# A two-helix minibinder against a DUF6431 domain protein

The starting design is an 81-residue minibinder that lays two helices against a DUF6431 domain-containing protein from Carboxydothermus pertinax.

Target sequence: MIFYDFGLSVREYARRGKKNDFPEVDICPHCKGHIRLLRHGFYFRYAITNNNDFSIPICRLRCPSCGKTVSIIPSFLLPYFQHSVATILIKL

Starting design: SKKEAALMRFERDMMELMKSFEKNQYKQIDIMKKRYAKGGKKGMKKYKKMKKAMEKNMQDDMNESYEIALTEALEKIAKMN

In binder helix 1, F10, M14, L17, M18 and F21 cover a largely nonpolar patch running from the target's L78 to L92. Further along, binder R35 and Y36 meet target D53. Helix 2 passes the target's Y46, R45 and M1 on its way to K32 and L89.

All structures and outcomes here are computed, not measured, and changes in binding reflect how a structure prediction model rates each interface. Each mutant is built from, and compared with, the best design so far, called the template. Edited positions are always the binder's.

## The nonpolar patch and its charged neighbours

What follows from F to Y at position 10 with D to Q at position 61? Predicted binding is weaker, and the template stays. The binder shifts, and position 10 leaves the target's I88, L89 and L92, perhaps because the added hydroxyl suits them poorly. In helix 2, Q61 trades a salt bridge with target R45 for hydrogen bonds to R45 and Y43. Either edit could be responsible.

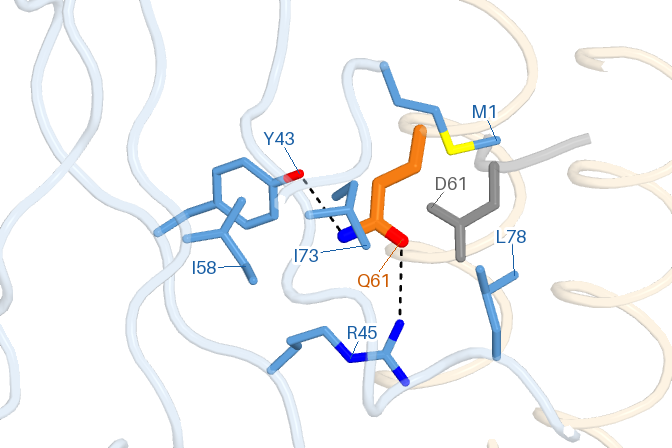
D to Q at position 61 near target M1, Y43 and R45, with the old side chain gray, the new one orange and target residues blue. In every panel, a dashed line is a polar contact in that particular model; the description keeps to bonds found in a majority of the models.

How does Y to F at position 36 fare with A to K at position 73? Predicted binding is far weaker, and the model cannot place this mutant reliably. F lacks the hydroxyl with which Y36 hydrogen-bonds to target D53, while K puts a long, charged side chain where A73 grazes target L89 and L92. Both are plausible costs.

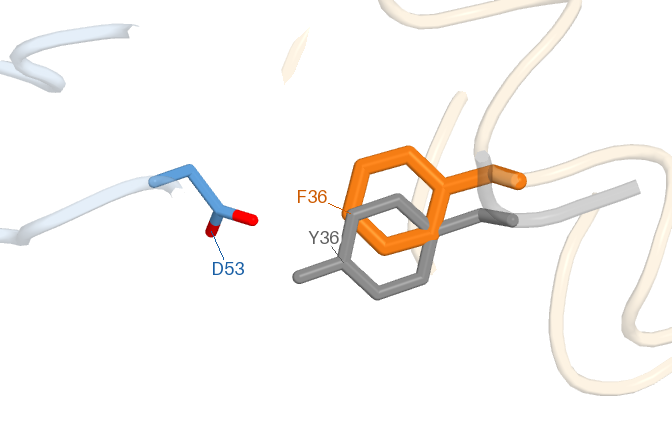
Y to F at position 36, beside target D53.

What about R to Q at position 35 with D to V at position 61? The mutant is predicted to bind much more weakly and has no trustworthy pose. In the template, R35 hydrogen-bonds to the backbone of target T49, N50 and N52 and pairs with D53, while D61 pairs with target R45. Neither neutral replacement can form a salt bridge.

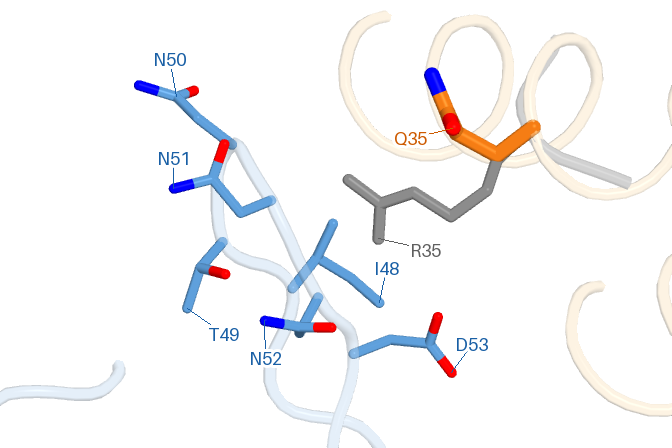
R to Q at position 35, laid onto the earlier pose, with target T49, N50, N52 and D53.

## Along helix 1

What do S to V at position 20 and F to H at position 21 do? Predicted binding is stronger, and this mutant becomes the template. V20 rests against target Y80, which serine only brushes, and H21 keeps a ring against target L78 and F81. The extra nonpolar contact may explain the gain, though the edits are not tested separately.

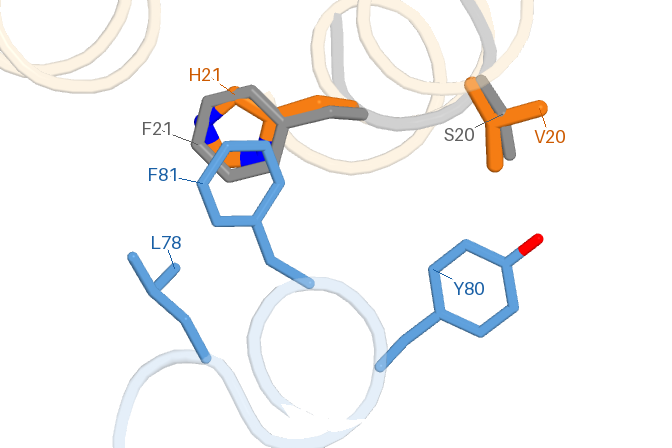
S to V at position 20 and F to H at position 21, with target L78, Y80 and F81.

How does the binder take F to E at position 10, N to A at position 24 and Q to L at position 28? Predicted binding weakens sharply. A24 settles against target Y80 and L28 still meets target I48, but E10 loses target I88 and hardly reaches L92. Replacing a large ring with a charge on this oily surface is the likeliest cause.

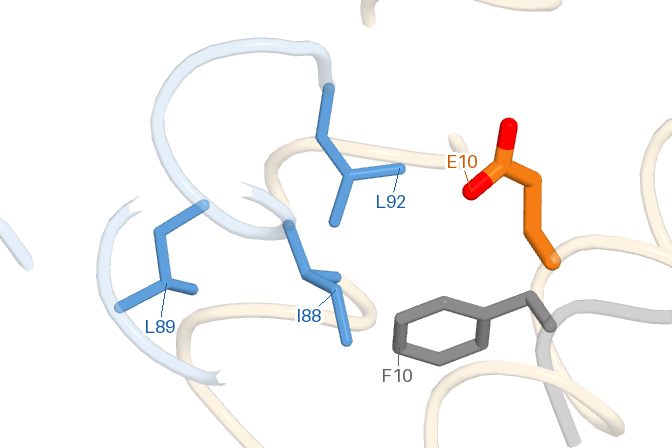
F to E at position 10, with target I88, L89 and L92.

And M to E at position 14 with Y to V at position 36? This pair also gives far weaker predicted binding. Position 14 leaves target I88 and only grazes M1, while V36 has no polar group to offer target D53. Binder L17 and M18 both come off target F81, suggesting that helix 1 has slipped.

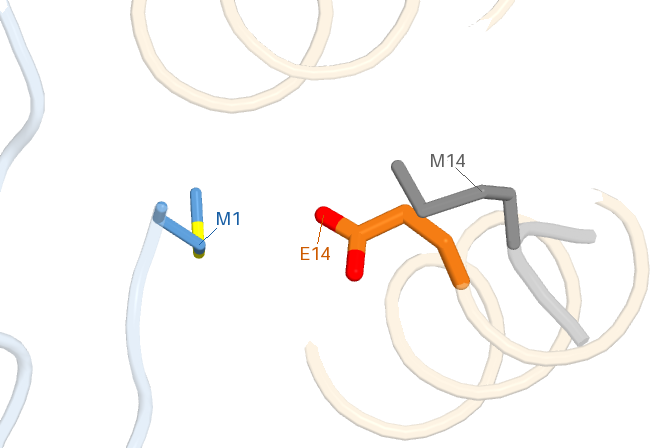
M to E at position 14 near target M1, with the old binder laid onto the new pose.

## The target's strands and loops

What happens in helix 2 with E to W at position 64 and E to Y at position 75? Binding is predicted to be weaker. E64 lies against target M1 and V70 and hydrogen-bonds to the backbone of M1 and S71, whereas bulky W64 only skims Y43 and S71. Position 75 also loses target K32, so neither ring replaces the contacts it removes.

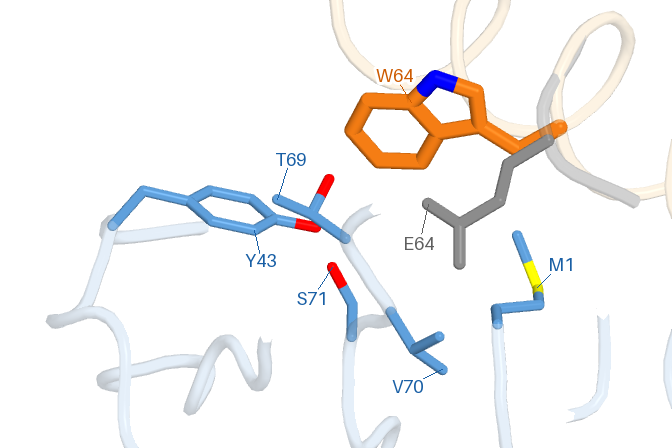
E to W at position 64, with target M1, Y43, V70 and S71.

What comes of V to S at position 20, I to V at position 31 and Y to R at position 36? Predicted binding is about the same, and the template is kept. S20 lets go of target Y80, V31 sits against target I48, and R36 turns the hydrogen bond with target D53 into a salt bridge. Gains and losses may cancel, but position 36 evidently need not be aromatic.

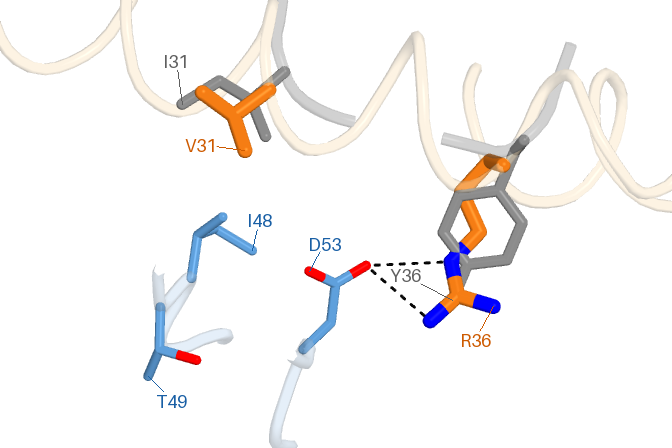
Y to R at position 36 and I to V at position 31, with target I48, T49 and D53.

How do H to Y at position 21 and I to P at position 31 compare? They weaken predicted binding. Y21 meets the same target residues as histidine, L78 and F81. Proline tends to distort helices, and nearby binder R35 gives up its backbone hydrogen bonds to target T49, N50 and N52 for new bonds to N51 and N52. That rearrangement points toward P31.

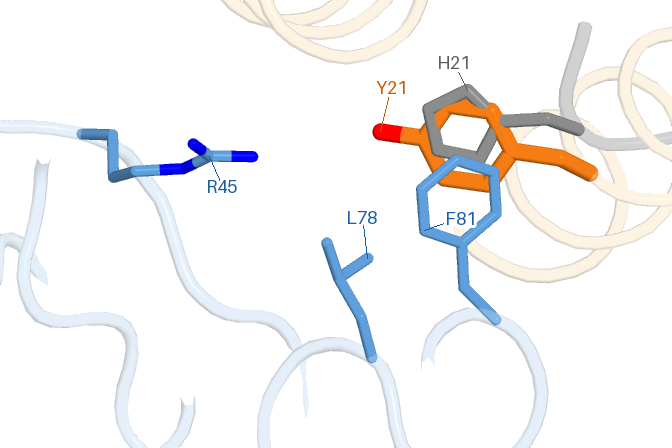
H to Y at position 21, with target R45, L78 and F81.

What is the effect of M to F at position 18, Y to Q at position 36 and T to V at position 71? Predicted binding strengthens, and all three edits enter the template. Each keeps its target partner: F18 lies on F81, Q36 hydrogen-bonds to D53, and V71 leans on K32. Binder R35 also packs against target D53, and binder M54 gains target Y46. A snugger fit is plausible, but no single edit can take the credit.

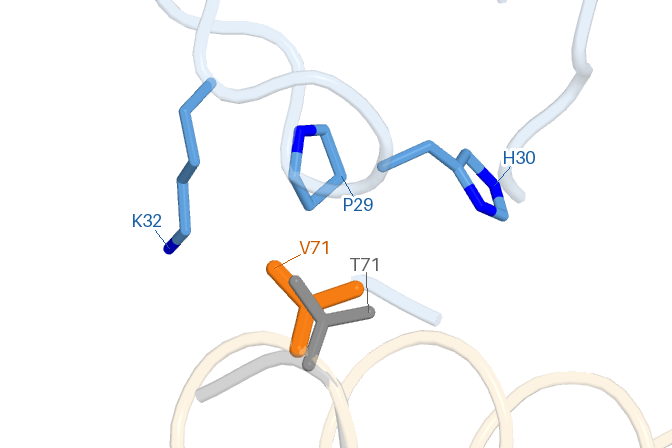
T to V at position 71, with target P29, H30 and K32.

## Around the target's F81 and M1

What about F to D at position 18 with D to V at position 61? Predicted binding is essentially unchanged, so the template stands. D18 loses target F81. V61 gives up the salt bridge with target R45 but packs against M1, L78 and F81, perhaps compensating. Since V61 is tolerated here, the edit at position 35 looks the likelier cause of the earlier large drop, although the templates differ.

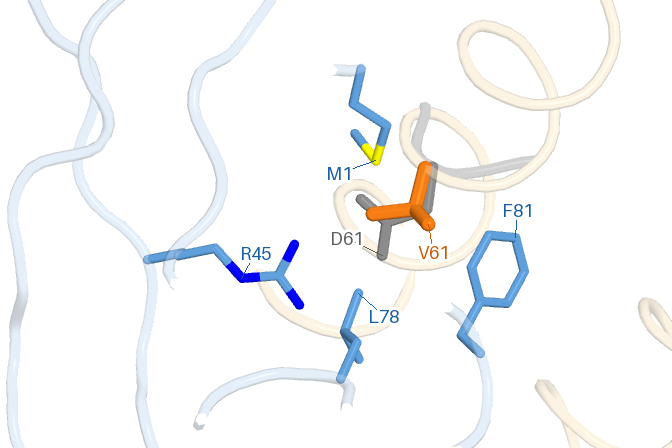
D to V at position 61, with target M1, R45, L78 and F81.

What does L to N at position 17 do alone? It makes predicted binding weaker. Leucine nestles among the target's Y80, F81, S84, V85 and I88. Asparagine keeps F81 and I88 and hydrogen-bonds to S84, but loses Y80 and V85. The new bond apparently cannot repay the cost of putting an amide in this nonpolar site.

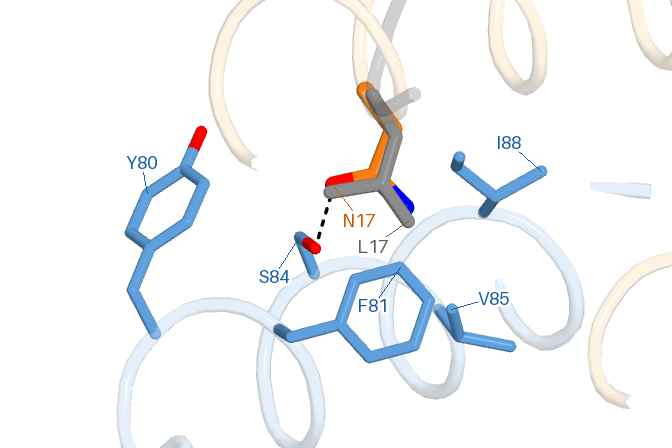
L to N at position 17, with target Y80, F81, S84, V85 and I88.

And S to K at position 65, in helix 2? Weaker binding is predicted here too. Lysine keeps target F81 and adds V85, but neighbouring binder E64 loses target V70 and its hydrogen bonds to S71. A long, charged side chain probably crowds this spot and displaces its neighbour.

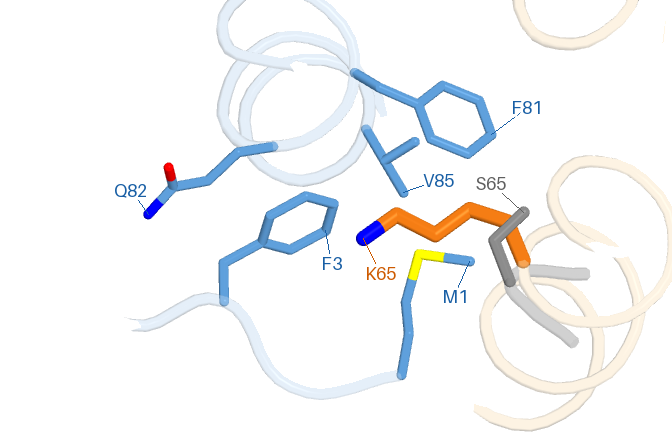
S to K at position 65, with target M1, F81 and V85.

What results from Q to S at position 28, E to G at position 64 and E to S at position 72? Predicted binding is much weaker. S72 still touches target L89, but S28 retains little contact with target I48. G64 loses the hydrogen bonds to target M1 and S71 along with the packing on V70. The shorter side chains seem to leave separate parts of the interface underfilled.

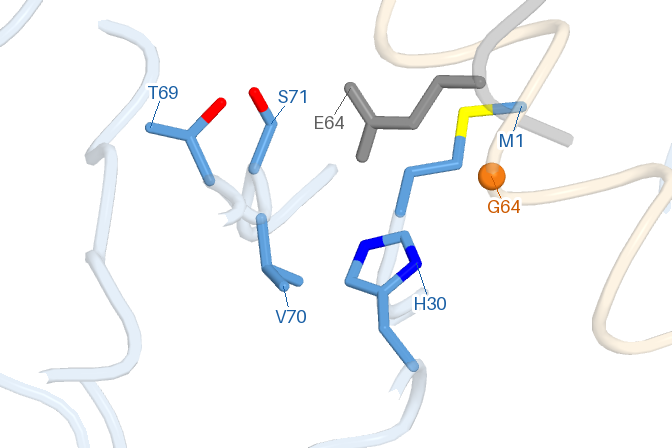
E to G at position 64, with target M1, H30, V70 and S71.

How does M to S at position 14 fare with E to L at position 64? Predicted binding comes out weaker. Small S14 scarcely reaches target I88. L64, whose side chain cannot hydrogen-bond, finds no lasting partner where glutamate meets target M1, V70 and S71. Either loss could matter.

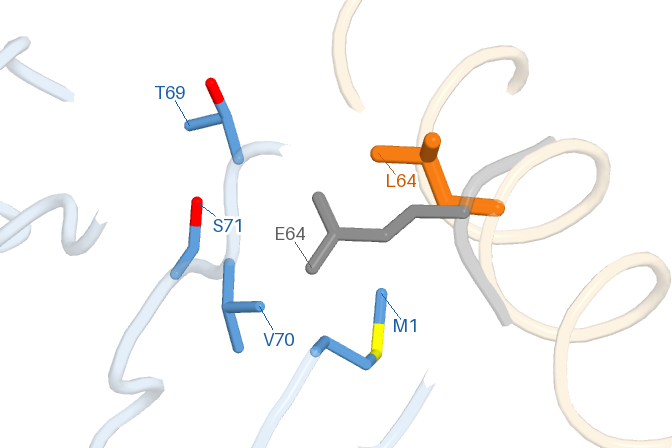
E to L at position 64, with target M1, V70 and S71.

What about E to P at position 64, E to Q at position 67 and I to Y at position 68? The model predicts far weaker binding and offers no dependable pose. Proline may kink helix 2, Q67 removes a negative charge near target K68, and tyrosine adds bulk where isoleucine fits against target P29 and H30. These effects cannot be separated.

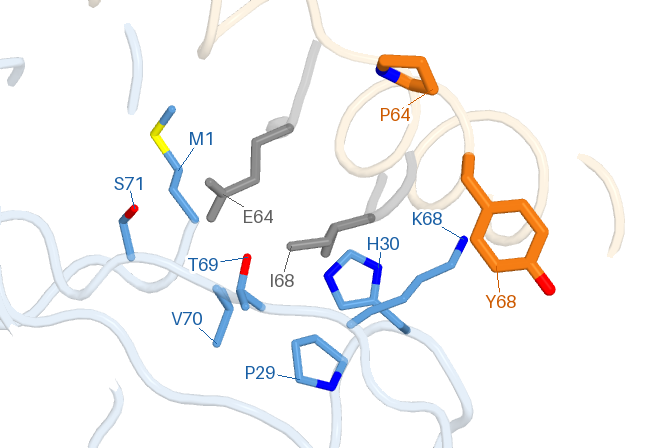
E to P at position 64 and I to Y at position 68, laid onto the earlier pose, with target M1, P29, H30 and S71.

What does S to G at position 65 do? Predicted binding is stronger, and the edit joins the template. Serine packs against target F81, while glycine only grazes F81 and M1. Binder D61 gains target L78, and binder A69 loses target L89. These contacts do not clearly explain the gain, but together with the lysine result they suggest that helix 2 sits better with little bulk here.

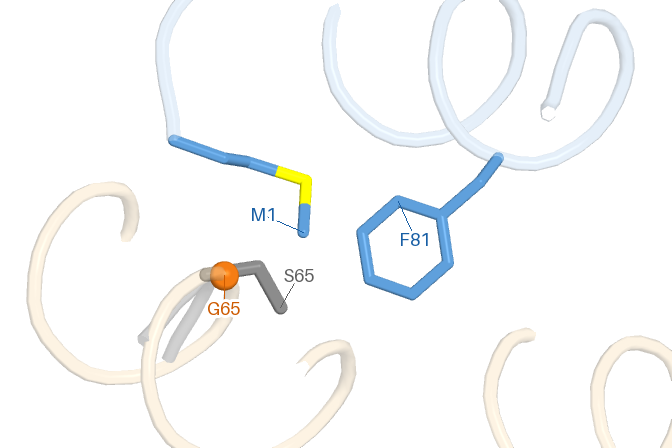
S to G at position 65, with target M1 and F81.

How do L to P at position 17, E to F at position 64 and E to D at position 67 fare? Predicted binding is greatly weakened, and the pose is uncertain. Proline removes the leucine covering target F81, V85 and I88 and may bend helix 1. F64 cannot make glutamate's hydrogen bonds, and shorter D67 may struggle to reach target K68.

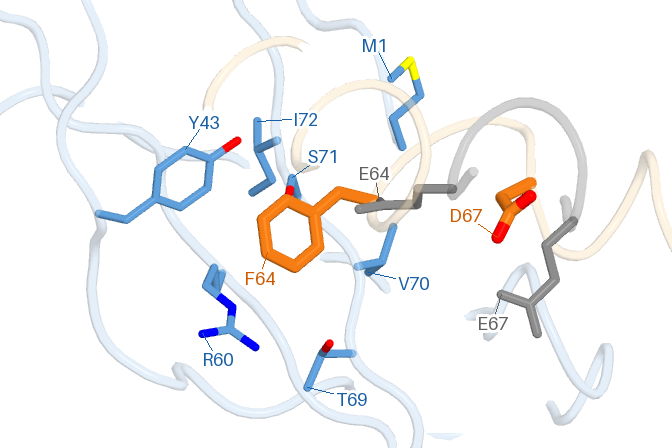
E to F at position 64 and E to D at position 67, laid onto the earlier pose, with target M1, V70 and S71.

What does E to Q at position 64 change? Predicted binding holds about level, and the template remains. Q64 only brushes target M1 and S71, without glutamate's hydrogen bonds. Neither those bonds nor the charge therefore appears essential. Similar size and polarity may be enough, and the earlier losses involving this position all include other edits.

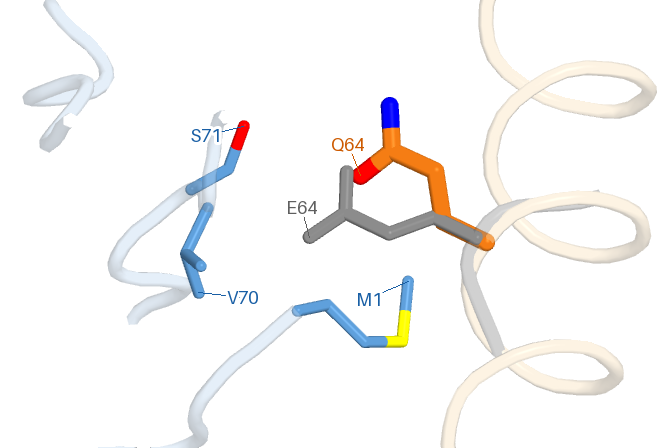
E to Q at position 64, with target M1, V70 and S71.

## The whole interface

The best design carries F18, V20, H21, Q36, G65 and V71. Its modelled interface is confident, and its predicted binding is far stronger than that of the starting design.

Final design: SKKEAALMRFERDMMELFKVHEKNQYKQIDIMKKRQAKGGKKGMKKYKKMKKAMEKNMQDDMNEGYEIALVEALEKIAKMN

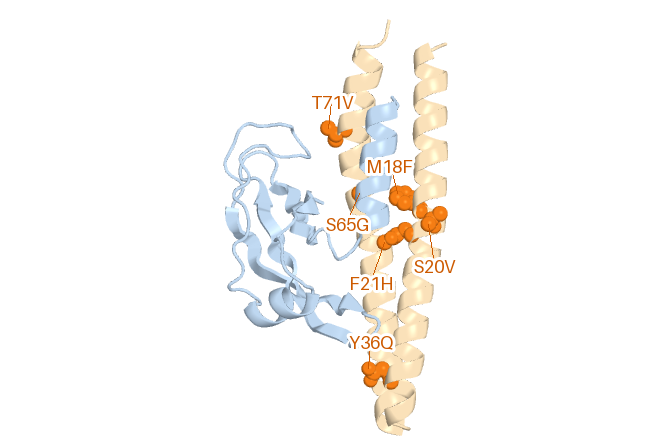
The final complex, with the target pale blue, the binder pale orange and side chains that differ from the start as orange spheres.

The predictions favor a nonpolar face on helix 1, with binder L17, F10 and M14 covering the target's F81, V85, I88 and L92. Position 17 has the most direct support. Binder F18, V20 and H21 extend that face over target L78, Y80 and F81, though their separate contributions are unknown. Near target D53, the favored arrangement is R at position 35 and a hydrogen-bond donor such as Q or R at position 36, with binder Q28, I31 and M32 against target I48.

On helix 2, the predictions favor G at position 65 and a mid-sized polar residue, E or Q, at position 64. The best design also keeps I68 against target P29 and H30, and D61, E67 and E72 opposite target R45, K68 and K32, although the bridge from position 61 appears replaceable.

The single edits argue against a polar amide at position 17 and a long, charged side chain at position 65. On the less certain evidence of combined edits, the predictions also disfavor charge at positions 10 and 14, nonpolar side chains at positions 36 and 64, and proline within either helix.